A minibinder against an ImmA/IrrE family metallo-endopeptidase

A tryptophan on a beta strand was the landmark of this site, with phenylalanines and charged side chains nearby. The target was an ImmA/IrrE family metallo-endopeptidase from Sporolactobacillus, possibly just one domain of it. Every structure and binding effect described here was computed, not measured.

The target sequence: MSSRIDQIVAAHIKRFKTNDPFKIAAANNIMVKFWTFSNNEVFGIYRYERRNRFVFINRNLPISQQIFTCGHEVFHALYHTRMNTLFLSKNTLYPVGRFEREASEYSTKLLLYGISKNSDMTKESVCKEYGIPYEMQQYM

The starting binder, a helical protein of 75 residues: EDELEKFLEEMLEDQKINISPKEKKKFFDKVKKAYKKQQKKTGKSIKLTPENILLFFIENDLFYDFMVLFIKSDQ

Folding the sequences together gives this model.
């Protein structure tokens, strides 16, 4: 059974030949830059300005969380193009709207695409390994 | 002001934005003008942090001008 996000992820893998969100961003002319934020509460920012799609990712995040954030923001760039967003760590803890849920679901499923479900690892352990927020287990 | 310009200089260096002195002055002048205007309107100064300066750029229609610096630096 495939959700809408499952179908998008499969199509992106087929079209772009990768699950690397930085490569997907580059293929779609999405400008991705790293920005130093004073703490780790800011994950990233997506802005649409004058037909340009800009993503900032917090440089202070662990690399795995930078990758997750990139996938999250790339989904905004492709499917919520005109919505300017700010992705905060607390968005994984507080109620968020449909658009933020979709972006996080996309990034989770993109990064985990093709990973064996017969692994001995728990969902929690997989999330830690791939830098995926704990709350994203619901999409696994 | 001198603090703002110092902060902006450090920001460009940290982000590895390499642009001509002319383009840098053009952007800095826009930021200084918007900063003075906001101070007069609100009666307060912003705290110079990476978070606050991005919000400031957004609120004062400077975000695109800032991002153009990345584009020019890549060329």
């Amino acid at each position: 059974m495939s959700s809408r996000i499952d179908q998008i992820v499969a199509a992106h893998i087929k079209r772009f030949k990768t699950n690397d969100p930085f490569k997907i961003a580059a293929a779609n002319n999405i400008m991705v830059k790293f920005w130093t934020f004073s703490n780790n509460e800011v994950f990233g920012i997506y802005r649409y300005e004058r037909r340009n799609r800009f993503v900032f990712i917090n440089r202070n995040l662990p690399i795995s969380q930078q990758i997750f954030t990139c996938g999250h923001e790339v989904f905004h760039a492709l499917y919520h193009t005109r919505m300017n967003t700010l992705f905060l760590s607390k968005n994984t803890l507080y109620p968020v709207g449909r658009f933020e849920r979709e972006a996080s679901e996309y990034s989770t499923k993109l990064l985990l695409y093709g990973i064996s479900k017969n692994s001995d690892m728990t969902k929690e352990s997989v999330c830690k390994e791939y830098g995926i927020p704990y709350e994203m287990q619901q999409y696994m | 002001e001198d603090e703002l310009e110092k902060f902006l200089e450090e920001m460009l260096e940290d982000q590895k934005i390499n642009i001509s002195p002319k383009e840098k002055k053009k952007f800095f002048d826009k930021v200084k003008k918007a900063y003075k205007k906001q101070q007069k309107k609100t009666g307060k100064s912003i705290k110079l942090t990476p978070e606050n300066i991005l919000l400031f750029f957004i609120e004062n229609d400077l975000f695109y001008d800032f991002m153009v610096l990345f584009i020019k630096s890549d060329q």

That tryptophan was the target's Trp35. Each mutant was built on the best design so far, the template, and compared with it.

For Gln15→Leu/Leu54→Ala/Tyr64→Leu/Phe66→Tyr, predicted affinity fell far below the template's. No reliable pose emerged. The binder's Leu54, on helix 3, had rested against target Trp35, Phe37 and Phe56. Alanine would probably leave a hollow there, though the other replacements could also have mattered.

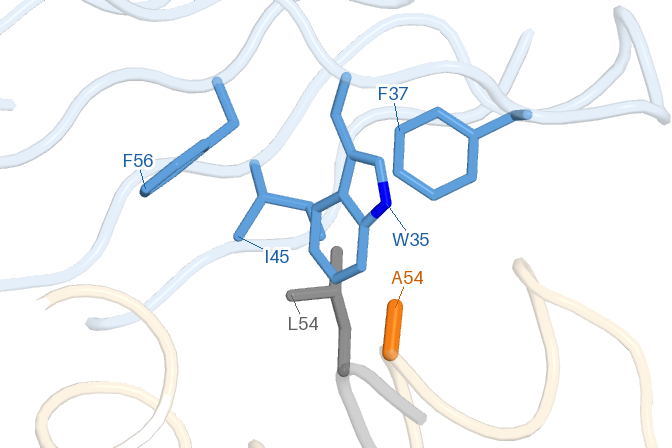
Leu54→Ala near target Trp35, Phe37 and Phe56, with the old side chain gray, the new one orange and target residues blue. Only one of the repeated predictions is pictured each time, with dashes for its possible hydrogen bonds; some don't hold up in repeat predictions, and the text doesn't count them.

We looked next at Leu54→Ile/Tyr64→Met, and the predicted call was reduced binding. Its placement was uncertain. Isoleucine branches closer to the backbone than leucine, and methionine lacks the ring that the binder's Tyr64, on helix 4, had laid against target Glu49 and Arg50. Either change of shape might have hurt.

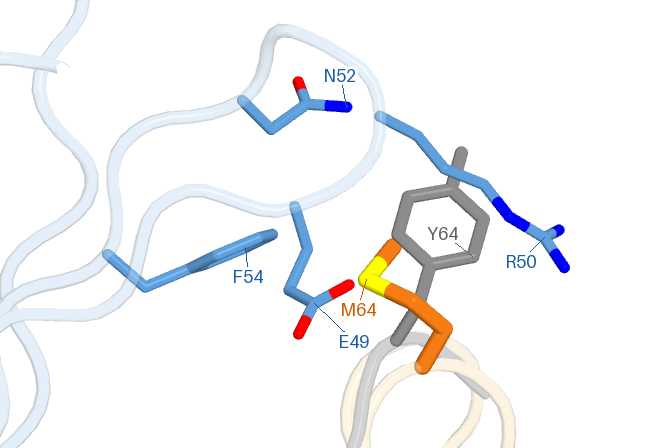
Tyr64→Met near target Glu49 and Arg50.

Mutant Pro50→Val/Tyr64→Leu/Phe66→Leu showed a large loss in computed affinity. The binder's Pro50 had hydrogen-bonded through its backbone to target Trp35, which binder Phe66 also touched. Without a trustworthy pose, the cause stayed open.

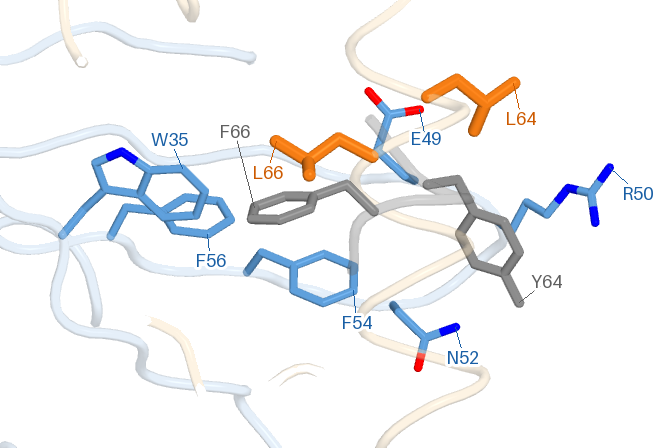
Tyr64→Leu/Phe66→Leu with target Trp35, Glu49 and Arg50.

For Asp14→Glu/Gln15→Phe/Pro50→Lys/Phe63→Leu, the predicted call was worse. It too could not be placed reliably. The binder's Phe63 had spanned target Arg47, Glu49, Phe54 and Phe56, and leucine might have covered less of that surface.

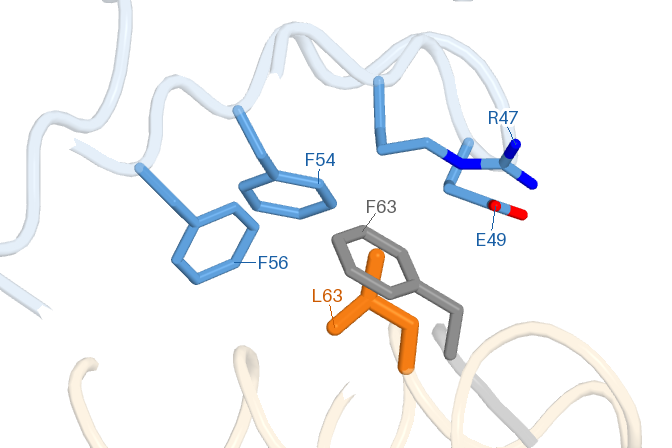
Phe63→Leu among target Arg47, Glu49, Phe54 and Phe56.

With Glu51→Asn/Phe66→Ile, predicted affinity improved greatly, and this became the template. The binder's Asn51 kept the glutamate's packing on the target loop at Phe37 and Ser38, along with its hydrogen bonds to Ser38. Ile66 still touched target Trp35, although Pro50 no longer packed there. Meanwhile, binder Gln15 on helix 1 gained hydrogen bonds to the backbone of target Thr36 and to Arg59. The smaller side chains may have let the helices settle more closely, but neither replacement was tested alone.

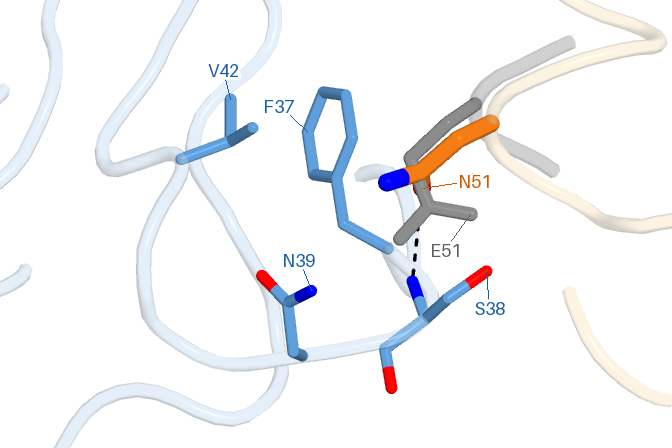
Glu51→Asn beside target Phe37 and Ser38.

Phe70→Tyr/Ile71→Val was predicted to reduce binding sharply. The binder's Phe70 had lain against target Lys33, Trp35 and Phe56. Tyrosine added hydrogen bonds to the target's Phe34 backbone and Arg59 but left Trp35, and binder Asn51 lost a bond to Ser38. Position 71 made only glancing contact either way. The new polar bonds apparently did not repay what was lost.

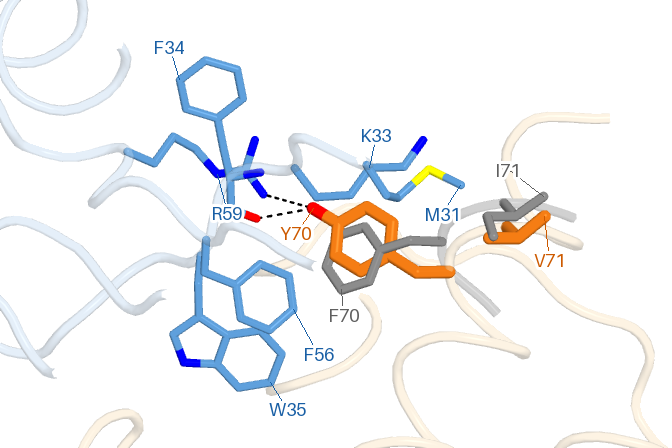
Phe70→Tyr/Ile71→Val with target Lys33, Phe34, Trp35 and Arg59.

Mutant Met11→Ile/Gln15→Met/Leu54→Phe/Ile58→Lys gave a large loss in modelled affinity. No dependable pose was found. Methionine could not reproduce the side-chain hydrogen bonding of binder Gln15, and lysine put a positive charge where binder Ile58 had met target Arg47. Both were plausible liabilities.

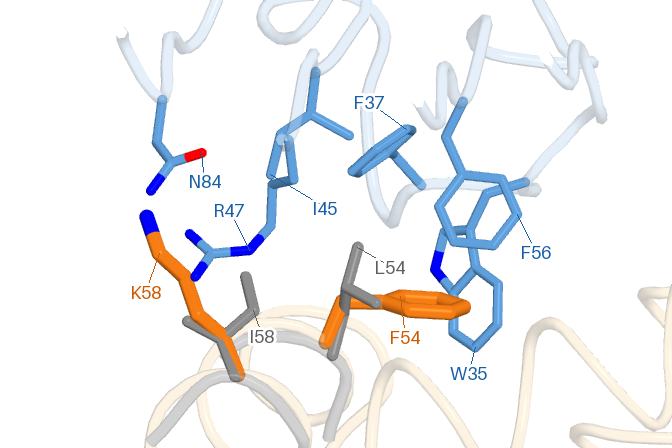
Leu54→Phe/Ile58→Lys laid onto the template's pose, near target Trp35, Phe37, Arg47 and Phe56.

For Ile53→Leu/Met67→Ala, the computed call was far worse. The binder's Met67 had reached target Lys33, Phe54 and Phe56, whereas alanine reached only Phe54. Binder Leu54 also lost Phe56, and Lys16 came away from target Arg59. Position 53 merely grazed Trp35 before and after. Thinner packing was a possible cause, though it could not be pinned on the alanine.

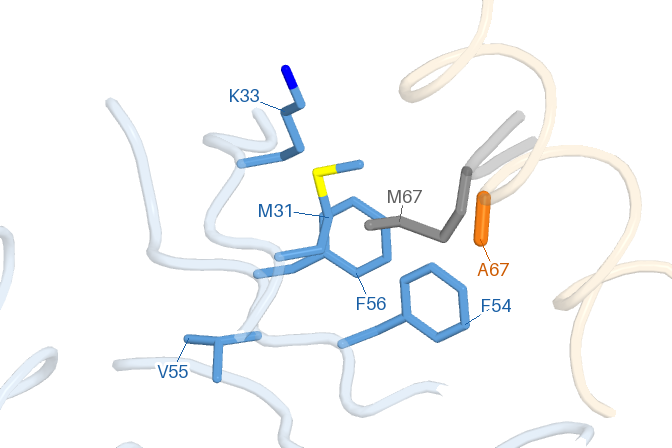
Met67→Ala near target Lys33, Phe54 and Phe56.

With Lys16→Trp/Asn51→Thr, predicted affinity dropped steeply. The pose was unresolved. Threonine may have been too short to keep binder Asn51's bonds to target Ser38, or tryptophan too bulky for the binder loop beside target Arg59.

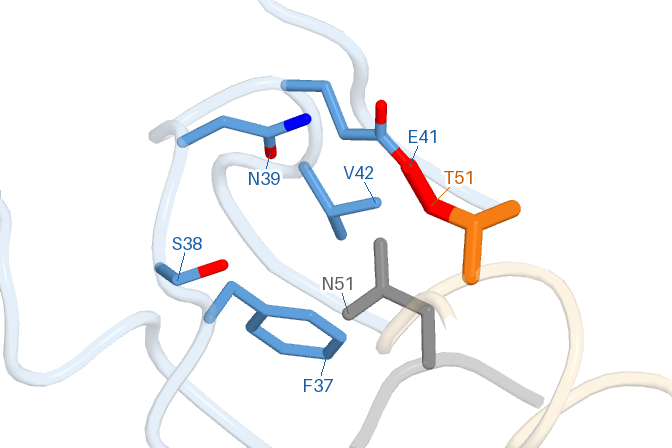
Asn51→Thr beside target Phe37 and Ser38.

We turned to Pro50→Asn/Ile58→Gln/Phe63→Met, which was predicted to reduce binding. All the new residues made hydrogen bonds, with Asn50 reaching the backbone of target Thr36, and the backbones of Gln58 and Met63 reaching target Arg47 and Glu49. Yet binder position 50 stopped packing on target Phe37, and position 63 on Glu49 and Phe54. Here too, added hydrogen bonds seemed a poor trade for packing.

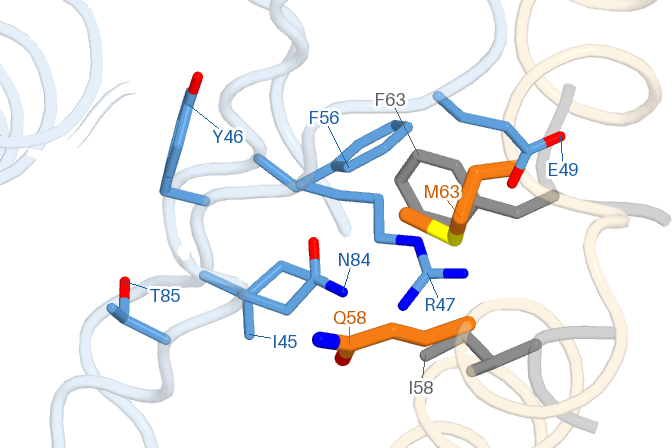
Ile58→Gln/Phe63→Met with target Arg47, Glu49 and Phe56.

Mutant Pro50→Leu/Met67→Ala showed essentially no change in computed affinity, and the template stayed. The binder's Leu50 exchanged contacts with target Trp35 and Phe37 for packing on Thr36 and a backbone bond to Ser38. Ala67 again touched only target Phe54, while binder Tyr64 gained Glu49. The alanine therefore appeared tolerable in some company.

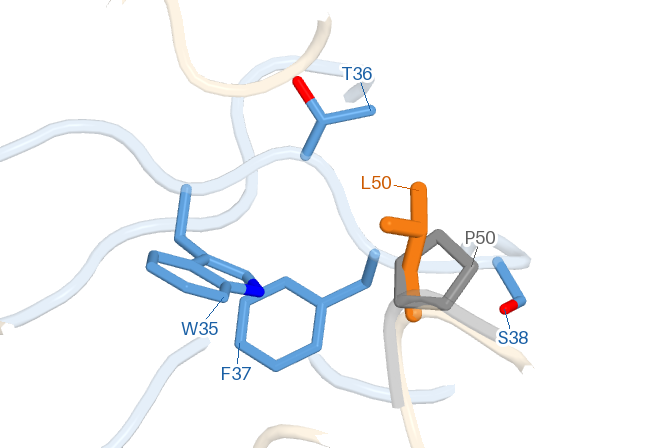
Pro50→Leu along target Trp35, Thr36, Phe37 and Ser38.

For Leu54→Lys/Phe70→Trp/Asp74→Glu, the predicted call was far worse. No convincing pose formed. Lysine brought a charge to where binder Leu54 had met the target's aromatic rings, a likely penalty. Tryptophan may also have crowded target Trp35, and glutamate lengthened the side chain that had formed a salt bridge with target Lys33.

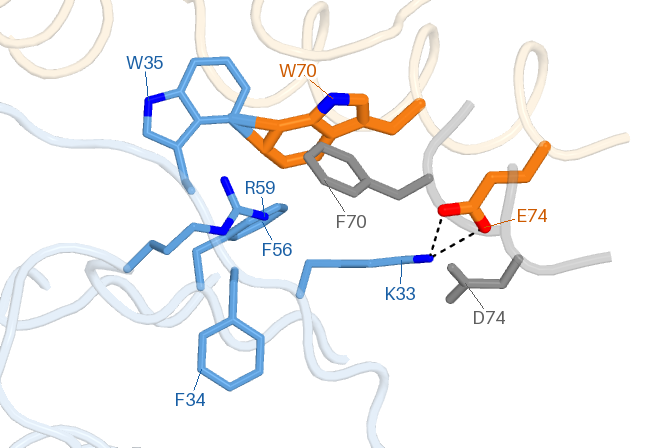
Phe70→Trp/Asp74→Glu with target Lys33, Trp35 and Phe56.

With Met67→Ala/Phe70→Met/Ile71→Val, predicted affinity rose far above the template's, and all three were carried forward. The binder's Met70 kept the ring's contacts with target Lys33, Trp35 and Phe56. Ala67 gave up Lys33 but this time touched both Phe54 and Phe56, while Val71 now packed on Lys33 and Tyr64 gained Glu49. A flexible methionine with small neighbors may have let helix 4 lie closer to the strands. Ala67 and Val71 had each appeared in much poorer mutants, so context seemed to matter.

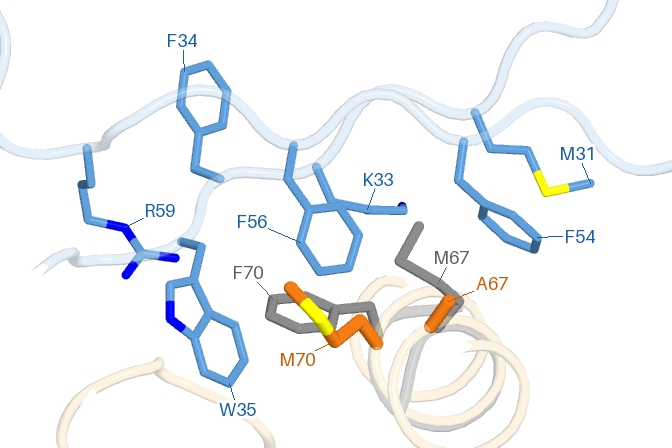
Met67→Ala/Phe70→Met over target Lys33, Trp35, Phe54 and Phe56.

Lys16→Arg/Ile58→Val/Met70→Phe was predicted to weaken binding greatly. The restored Phe70 touched the same target residues as methionine, but binder Ala67 lost target Phe56 and Val71 lost Lys33, as though the ring propped the helix away. Binder Arg16 also brought its positive charge against target Arg59, while Val58 still packed on Arg47.

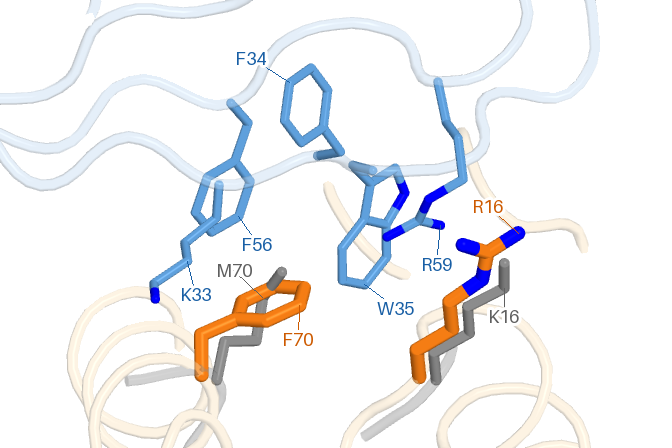
Lys16→Arg/Met70→Phe with target Lys33, Trp35, Phe56 and Arg59.

Mutant Gln15→Phe/Ile58→Leu/Ala67→Gln gave a large loss in modelled affinity. Its position on the target was unclear. Phenylalanine could not make binder Gln15's side-chain bonds to target Thr36 and Arg59, and Gln67 put a polar group where alanine had faced target Phe54 and Phe56. Either might have contributed.

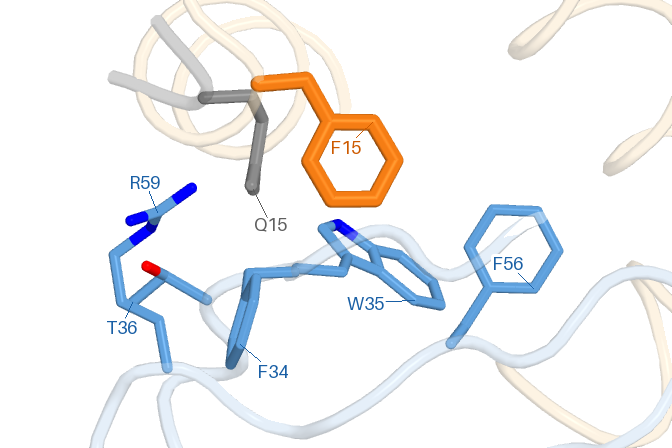
Gln15→Phe near target Trp35, Thr36 and Arg59.

For Asp14→Ile/Lys16→Gln/Asn52→Gly/Leu55→Phe, the computed call was better, and it became the template. The binder's Ile14 packed on target Thr36, which aspartate had only brushed. Phe55 reached target Leu86, where leucine had made no lasting contact. Gln16 removed a positive charge near target Arg59, and position 52 stayed clear of the target. Extra nonpolar contact at the rim was a reasonable explanation, though the contributions could not be separated.

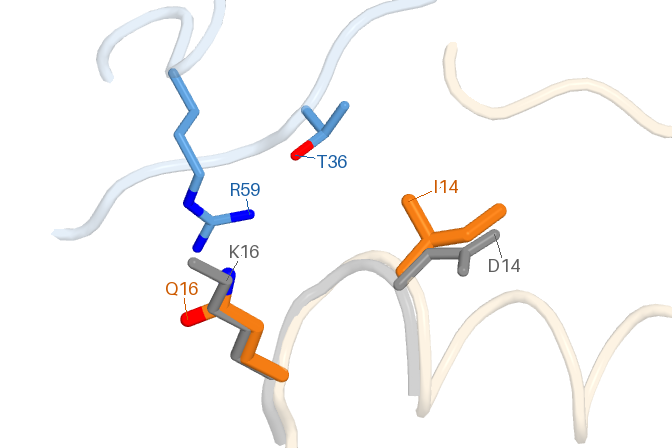
Asp14→Ile/Lys16→Gln beside target Thr36 and Arg59.

With Met11→Val/Phe63→Met, predicted affinity diminished sharply. The binder's Val11 still touched target Trp35, but Met63 again stopped packing on Glu49 and Phe54, and binder Ala67 and Val71 lost target Phe56 and Lys33. New backbone hydrogen bonds and a salt bridge from binder Asp61 to target Arg47 did not appear to compensate. The ring at position 63 may have helped seat all of helix 4.

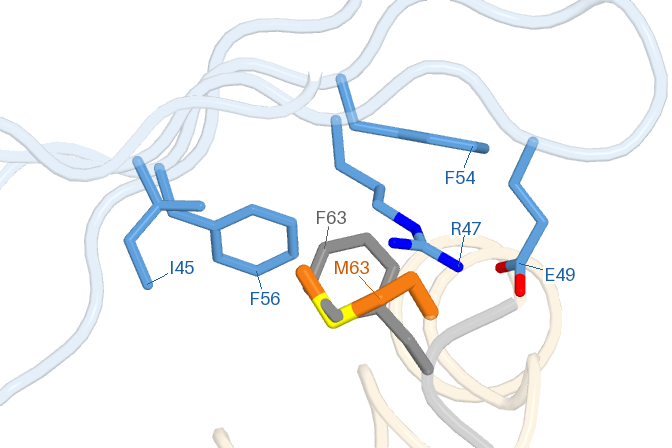
Phe63→Met among target Arg47, Glu49, Phe54 and Phe56.

We looked at Gln15→Arg/Pro50→Gly/Asn51→Ile/Met70→Phe, and the predicted call was much reduced binding. No pose could be trusted. Isoleucine lacked the amide that binder Asn51 had offered target Ser38, glycine might have loosened helix 3, and Arg15 might have repelled target Arg59.

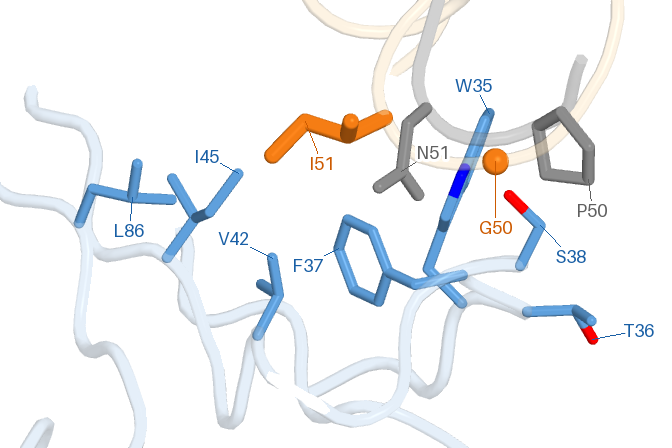
Pro50→Gly/Asn51→Ile near target Trp35, Phe37 and Ser38.

Mutant Asn51→Gln/Leu54→Ile/Val71→Leu/Asp74→Asn showed a loss in computed affinity. The binder's Ile54 kept leucine's aromatic partners, and Leu71 added target Met31 and Phe54. However, Gln51 lost its hold on target Ser38, and Asn74 gave up the salt bridge to Lys33. Those polar losses were the likelier cause.

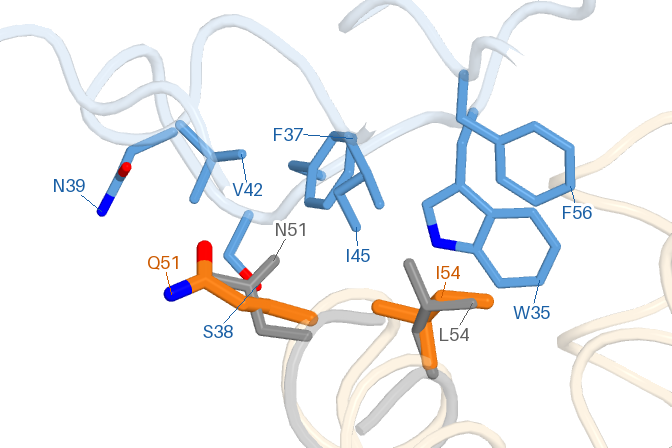
Asn51→Gln/Leu54→Ile with target Trp35, Phe37, Ser38 and Phe56.

The best design overall was thus the template that combined Glu51→Asn/Phe66→Ile, Met67→Ala/Phe70→Met/Ile71→Val and Asp14→Ile/Lys16→Gln/Asn52→Gly/Leu55→Phe. It was predicted to bind far better than the starting binder, with a confidently modelled interface.

Its sequence: EDELEKFLEEMLEIQQINISPKEKKKFFDKVKKAYKKQQKKTGKSIKLTPNGILFFFIENDLFYDIAVLMVKSDQ

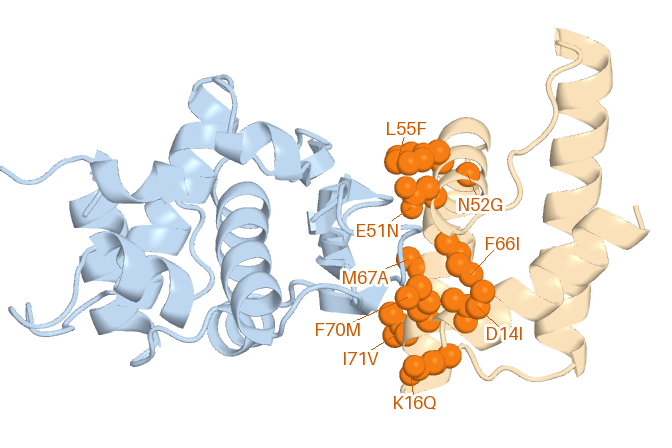
The final complex, with the target pale blue, the binder pale orange and side chains that differ from the start as orange spheres.

What did this target want? Replacements always came in groups, so the lessons were inferences. The predictions favored nonpolar cover for the target's aromatic patch, with binder Met11, Leu54, Ile66 and Met70 around Trp35, and the ring of Phe63 across Arg47, Glu49, Phe54 and Phe56. They favored small residues at binder positions 67 and 71 when paired with a flexible methionine at 70, and nonpolar rim contacts from Ile14 and Phe55.

Around that core, the predictions favored well-placed polar partners: binder Gln15 for target Thr36 and Arg59, Asn51 for Ser38, and Asp74 for Lys33. They disfavored mutants that removed the ring at binder position 63 or 64, restored one at 70, put a charge at 54, or brought positive charge toward target Arg47 or Arg59. Above all, they argued against buying extra hydrogen bonds at the cost of packing on the target's aromatic residues.